Q: How does a small helical binder grip a surface that mixes greasy side chains with polar and charged ones? That is the problem posed by this site on a phage tail protein.

The target sequence is: MEKQVSQSSLRALALAPMAGFRTKVVTVPEWENATVKLREPSAQAWLEWQQVLNPKQTDGETDELTAAERALRNKSADVVLFIDVLLEEDGTQVFSEEDKPQVELFYGPVHARLLKQALDLTTSAAEVEKP

The starting minibinder is: SEGETEEEREERILDKIAKFIKKVGEKALGKPGVNTQLAYKLMYKAYTYEATPEMSLEEGVKLFRAFLRWLKEQGVELSEESRKAMEEIKRLVN

Folding the sequences together gives this model.
Amino acid sequence: MEKQVSQSSLRALALAPMAGFRTKVVTVPEWENATVKLREPSAQAWLEWQQVLNPKQTDGETDELTAAERALRNKSADVVLFIDVLLEEDGTQVFSEEDKPQVELFYGPVHARLLKQALDLTTSAAEVEKP
Amino acid sequence: SEGETEEEREERILDKIAKFIKKVGEKALGKPGVNTQLAYKLMYKAYTYEATPEMSLEEGVKLFRAFLRWLKEQGVELSEESRKAMEEIKRLVN
């Protein structure tokens, strides 16, 4: 099909799967120079992240977690974001929610670096100037 | 308070900043039309500080000021309790 971008191009561009989010293609040397696409976290991923860190408890348990338990909870929350932001170059997600337990098992410094790069895509109007 | 080391004072201030951003940010996310992505990014820093407190006081003050600017730009109104907390932090860091 020829590229017909004149009259309907704004609608098509705005409806593209990635149109609402900034993305960045990066090469991951540790993964044999594989190329991945990183995206800003979705609103749903942020909500799930927040729920992991702050479960709505009512009868709930307290916050009497050990340091190790808090570290594991925080890693689980980061994995929620990581799964959401890590894409194939065509924009499909590399991992799904079903993969979360396995991703939690091998989550390490390379994954954390990629997550940080994705978080840095959120622009910075509030990076707000410097001193 | 009396007997507090400089490091203890800085940690106390950072804790107040982190708690403020978490609490106010969660309420602010309910306001229609706010820039939620930026709010979550700022809140992410507050949450991660509580888990691994490796933020300097200087970094925490910058975070606090960025968050206050975001609140003002988005037209977020603070509860009376949140305003008092904000003013207390301002006194501690100015």
């Amino acid at each position: 099909m020829e590229k017909q971008v004149s009259q309907s191009s704004l609608r098509a561009l705005a409806l593209a799967p990635m149109a609402g989010f900034r993305t960045k293609v990066v090469t991951v040397p540790e993964w044999e120079n594989a190329t991945v696409k990183l995206r800003e976290p979705s609103a749903q991923a942020w909500l799930e992240w927040q729920q992991v860190l702050n479960p709505k408890q009512t009868d709930g348990e307290t916050d009497e977690l050990t340091a190790a338990e808090r570290a594991l909870r925080n890693k689980s929350a980061d994995v929620v974001l990581f799964i959401d932001v890590l894409l194939e170059e065509d924009g499909t997600q590399v991992f799904s929610e079903e993969d979360k337990p396995q991703v939690e098992l091998f989550y390490g410094p390379v994954h954390a670096r990629l997550l940080k790069q994705a978080l840095d895509l959120t622009t910075s109007a509030a990076e707000v100037e410097k001193p | 308070s009396e007997g507090e080391t400089e490091e203890e004072r800085e940690e106390r201030i950072l804790d107040k900043i982190a708690k403020f951003i978490k609490k106010v940010g969660e309420k602010a996310l309910g306001k229609p039309g706010v820039n939620t992505q930026l709010a979550y990014k700022l809140m992410y820093k507050a949450y991660t500080y509580e888990a691994t407190p490796e933020m300097s006081l200087e970094e925490g003050v910058k975070l606090f000021r960025a968050f206050l600017r975001w609140l003002k730009e988005q037209g977020v109104e603070l509860s009376e309790e949140s305003r008092k907390a904000m003013e207390e932090i301002k006194r501690l860091v100015n």

A: It has to cover target residues such as W46, W49 and L119 while giving polar neighbours such as Q50 and D78 partners in place of water. The binder's second helix supplies most of the starting contacts. All structures and binding outcomes here are predictions from a modelled interface, not measurements.

Q: What happens when the starting binder takes Q37A and Y44M?

A: The modelled interaction gets much weaker. Binder Q37 originally hydrogen-bonds to the target's W46 and P41 backbone, while binder Y44 lies against target W46, W49, L81 and L119 and bonds to D78. Neither replacement can supply those bonds, a plausible cause, though no reliable bound arrangement emerges to inspect.

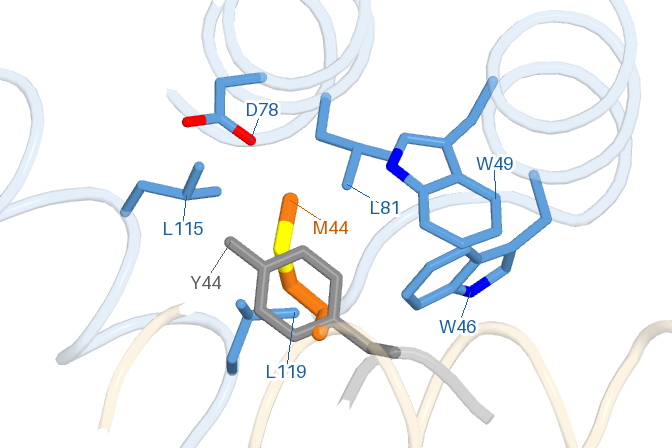
Y44M is shown with the old side chain gray, the new one orange, and target residues including W46, W49 and D78 blue. Here and below, any dashes link polar atoms that lie close in one sampled model; the text counts only contacts that most of the models share.

Q: And K22N with Q37I?

A: This design has a weaker modelled interaction, so the start remains the current lead. Binder K22, in helix 1, has no lasting target contact, whereas isoleucine at 37 cannot make glutamine's hydrogen bonds. That makes Q37I the likelier cause, although the binder's placement is uncertain.

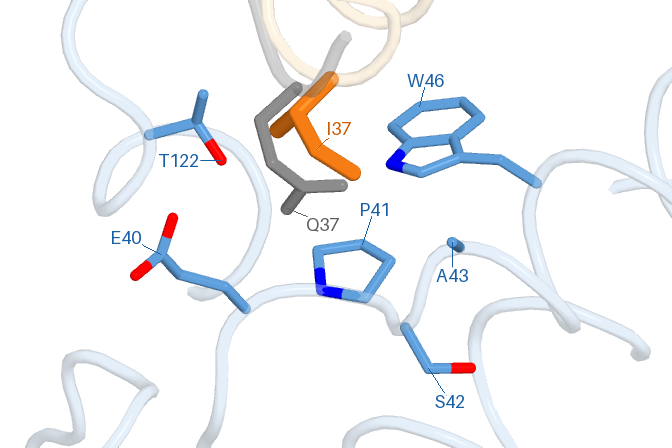
Q37I is shown near target P41, W46 and T122.

Q: What about E26Q, Y44W and K62R together?

A: The modelled interaction becomes much stronger, and all three carry forward into the current lead. In helix 1, binder Q26 keeps the hydrogen bond to target N54, adds one to Q50 and rests against D59, which may prefer a neutral neighbour. Binder W44 meets target W46, W49 and L119 and still bonds to D78, as indole offers both a broad face and an NH donor. Binder R62, in helix 3, makes no consistent contact. The separate contributions are unresolved.

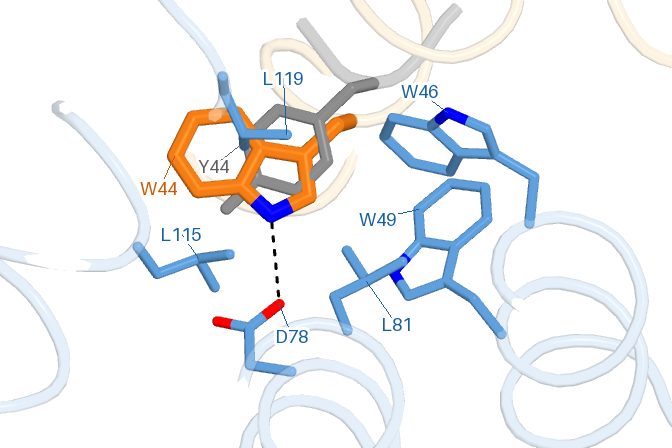
Y44W is shown among target W46, W49, D78 and L119.

Q: Suppose that design takes M43R and W44Y?

A: The pair greatly weakens the modelled interaction. Tyrosine still reaches the target's tryptophans and D78. Binder R43 bonds to target Q50, which methionine only grazed, while binder Q26 and Y40 lose their bonds to it. Competition for Q50, the smaller ring, or both could be responsible.

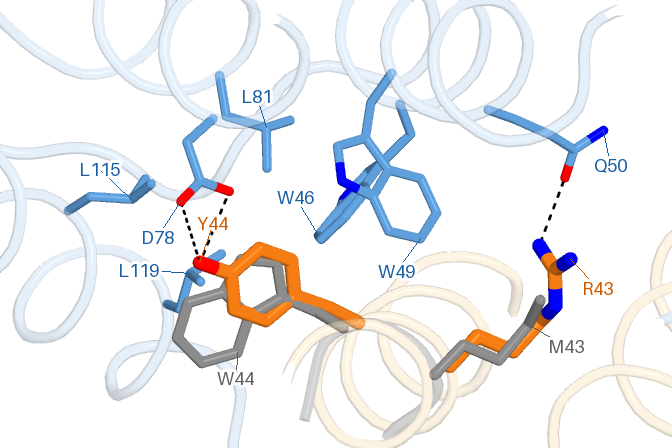
W44Y and M43R are shown with target W46, W49, Q50 and D78.

Q: How do K19F and Q26E fare?

A: They make the modelled interaction weaker. Binder position 19 has no regular target partner either way. Glutamate at 26 retains the bond to target N54 but gives up Q50 and D59, consistent with an acid being unwelcome near another acid.

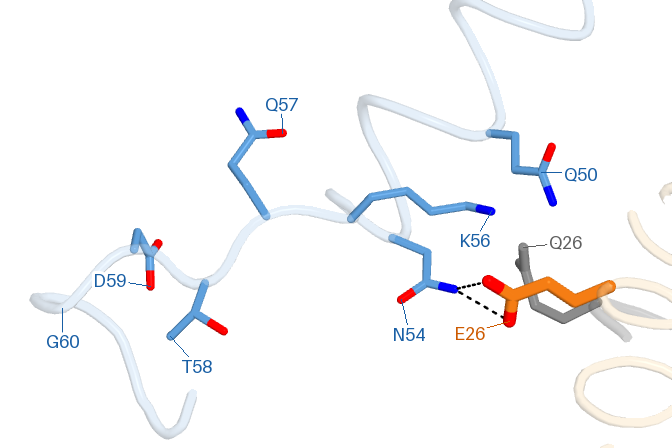
Q26E is shown beside target Q50, N54 and D59.

Q: What follows from K23N, L29Y and M43R?

A: A much weaker modelled interaction results. In the current lead, binder K23 leans on target D59, and binder L29 and M43 brush target Q50. Removing a positive charge near D59 or crowding Q50 might hurt, but the new complex is too uncertain to tell.

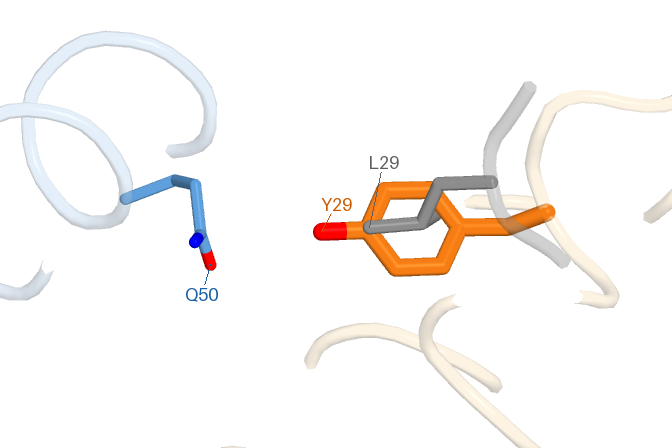
L29Y is shown next to target Q50.

Q: What do Y40Q and E73V do?

A: The modelled interaction weakens. Binder Y40 spans target W46, W49 and Q50, hydrogen-bonding to Q50; glutamine reaches only W46. Nearby binder Q37 also loses its hydrogen bonds. Since binder position 73 makes no stable contact, the missing ring is the likelier explanation.

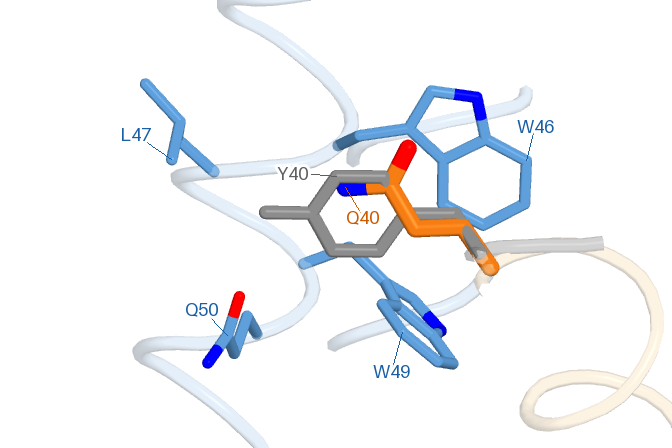
Y40Q is shown against target W46, W49 and Q50.

Q: And the combination of Q26S, L29F and Y47A?

A: Here the modelled interaction is far weaker. Binder S26 scarcely reaches target Q50 and N54, and binder F29, like leucine, only skims Q50. Alanine at 47 keeps contact with target W49 and bonds to N74 through its backbone, but loses L53. Shortening the side chains at 26 and 47 probably leaves both patches poorly covered.

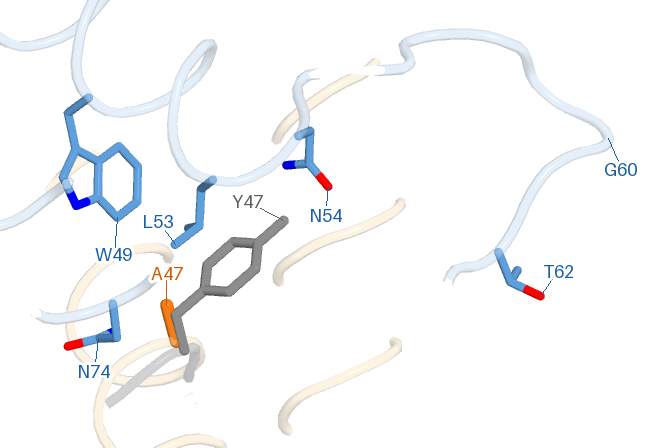
Y47A is shown with target W49, L53 and N74.

Q: What about Y47F with E50R?

A: That design weakens the modelled interaction greatly. Binder F47 makes a backbone bond to target N74 but no longer sits against W49 and L53. Binder R50 loses glutamate's faint contact with target R70, and binder Q26 loses its bond to target Q50. Repulsion from R70 could contribute, so the missing hydroxyl cannot take sole blame.

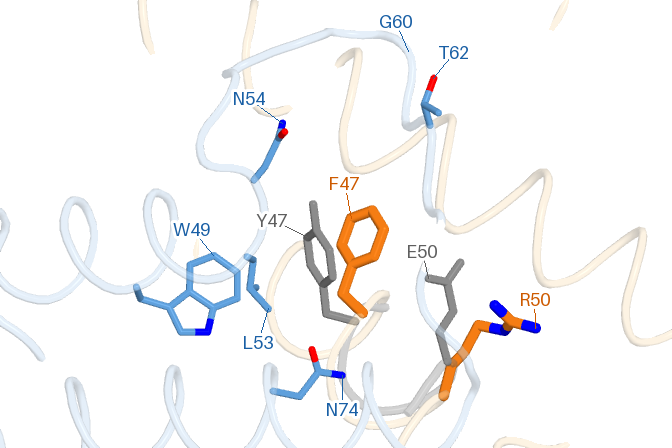
Y47F and E50R are shown with target W49, L53 and N74.

Q: How does the current lead respond to Q26G and A51K?

A: Its modelled interaction gets much weaker. Glycine has no side chain to bond with target Q50 and N54. Binder A51, in helix 2, nestles against target N74, whereas lysine finds no lasting partner. Either loss could matter.

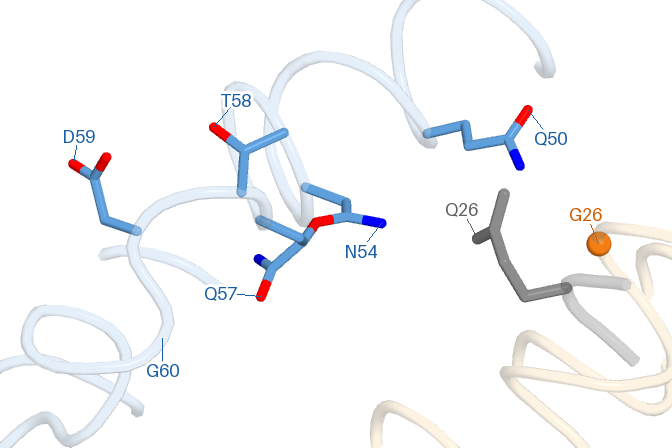
Q26G is shown near target Q50, N54 and D59.

Q: And to A51V with E73D?

A: The modelled interaction comes out weaker. Binder V51 touches target A71 as well as N74, and binder position 73 still has no regular partner. The contacts do not explain this result.

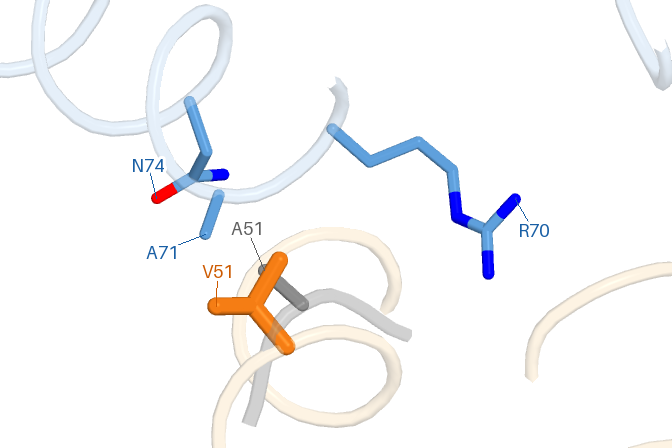
A51V is shown beside target R70, A71 and N74.

Q: What if the substitutions are Q26D and A51N?

A: They leave the modelled interaction much weaker. Binder N51 gains a hydrogen bond to target N74, but binder D26 keeps only target Q50, losing N54 and D59. A short acid may suit position 26 poorly, and asparagine may be too large for 51.

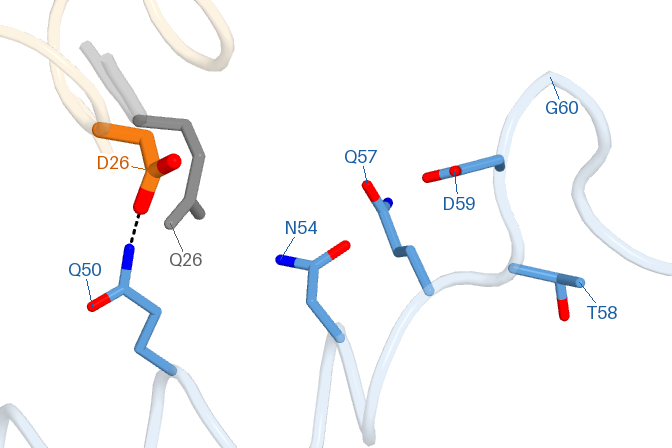
Q26D is shown with target Q50, N54 and D59.

Q: Where do K19H, Q37Y and L38H take the design?

A: To a far weaker modelled interaction. Binder Y37 lies against target F21, A43 and W46 and bonds to the A43 backbone, replacing glutamine's bonds to P41 and W46. Binder position 38 shifts from target A125 to S124, while binder position 19 stays unengaged. The added ring contacts may not repay the lost bonds, though L38H could also be costly.

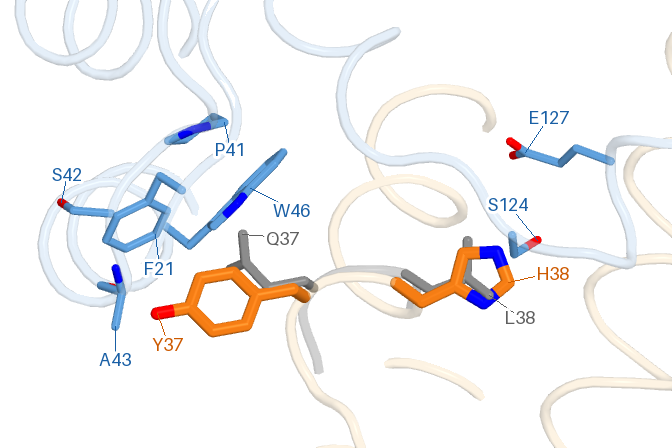
Q37Y and L38H are shown with target F21, P41, A43, W46 and S124.

Q: What comes of L42F and W70F?

A: The modelled interaction gets stronger, and both substitutions join the current lead. Neither binder position, 42 in helix 2 or 70 in helix 3, consistently touches the target before or after. Elsewhere, binder L38 gains contact with target T122, and binder K41 forms a salt bridge with target D120. Repacking within the binder may adjust how helix 2 sits, but that is an inference about the pair.

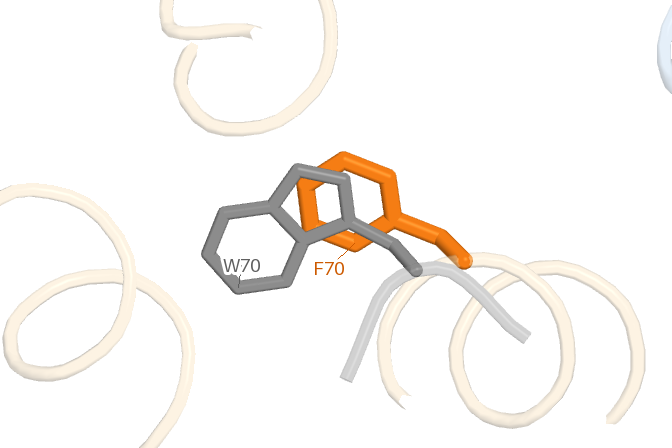
W70F is shown with no target residue close enough to draw.

Q: From there, what do K19T and Y47I give?

A: They give a weaker modelled interaction. Binder I47 still meets target W49 and L53, but its backbone bond to N74 disappears, as does binder A51's contact with that residue. Binder position 19 remains without a partner, suggesting that isoleucine seats this end of helix 2 less well.

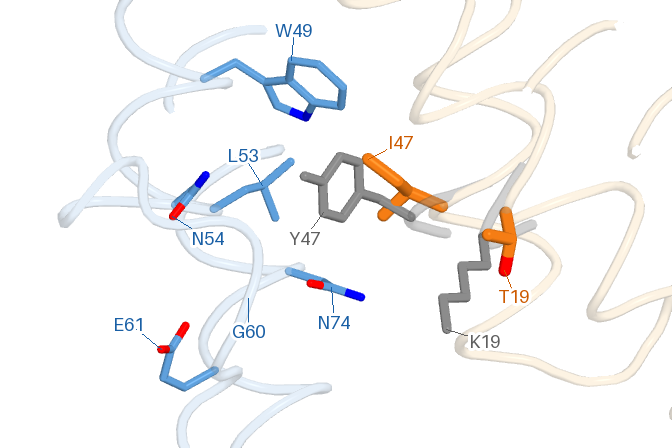
Y47I and K19T are shown with target W49, L53 and N74.

Q: And Y47K with R69Q?

A: The modelled interaction is weaker with this pair. Binder K47 lies along target W49 and L53, but loses the backbone bond to N74 and brings positive charge near target R73. In helix 3, binder position 69 trades a hydrogen bond to the target's V128 backbone for contact with A126. Both substitutions may contribute.

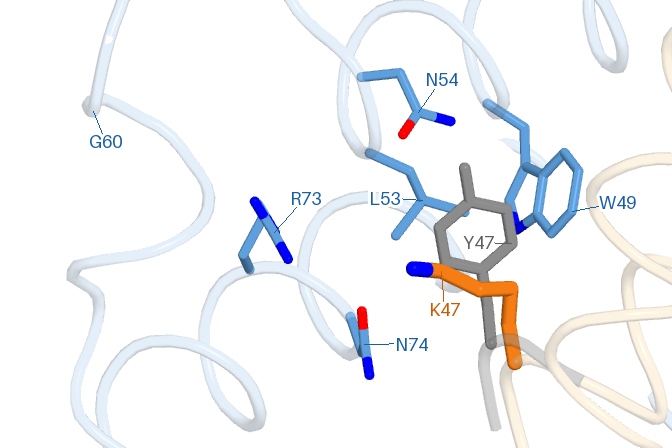
Y47K is shown near target W49, L53, R73 and N74.

Q: Which design is best overall?

A: The one carrying E26Q, L42F, Y44W, K62R and W70F. Its modelled interaction is much stronger than the start's, and its interface is predicted with confidence.

Its sequence is: SEGETEEEREERILDKIAKFIKKVGQKALGKPGVNTQLAYKFMWKAYTYEATPEMSLEEGVRLFRAFLRFLKEQGVELSEESRKAMEEIKRLVN

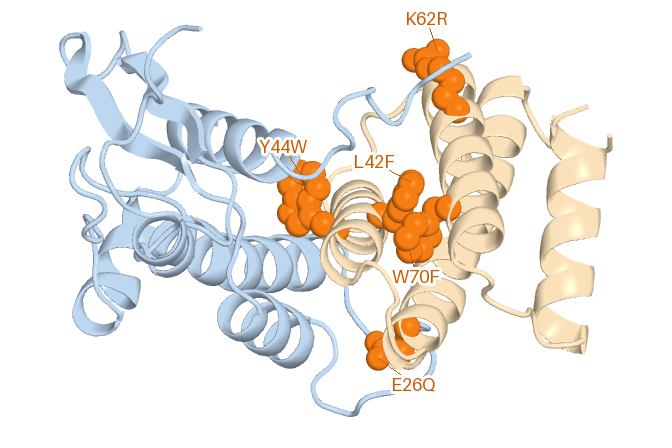
The whole final complex is shown with the target pale blue, the binder pale orange, and side chains differing from the start as orange spheres.

Q: So what does this target want from a binder?

A: The predictions favor an aromatic face on helix 2, with binder Y40, W44 and Y47 covering target W46, W49, L53 and L119, and W44 also bonding to target D78. Around that face they favor neutral amides: binder Q26 for target Q50, and binder Q37 for target W46 and the P41 backbone. A small alanine at 51 fits against target N74, binder K41 pairs with target D120, and binder R69 reaches the target's V128 backbone. Away from the interface, phenylalanines at 42 and 70 are favored together.

The predictions disfavor designs with acidic or very short residues at 26, nonpolar or aromatic replacements at 37, lost rings at 40 or 44, arginine at 43, or larger residues at 51. Every design that replaces binder Y47 also has a weaker modelled interaction. Because these substitutions come in combinations, recurring patterns are safer guides than any single comparison.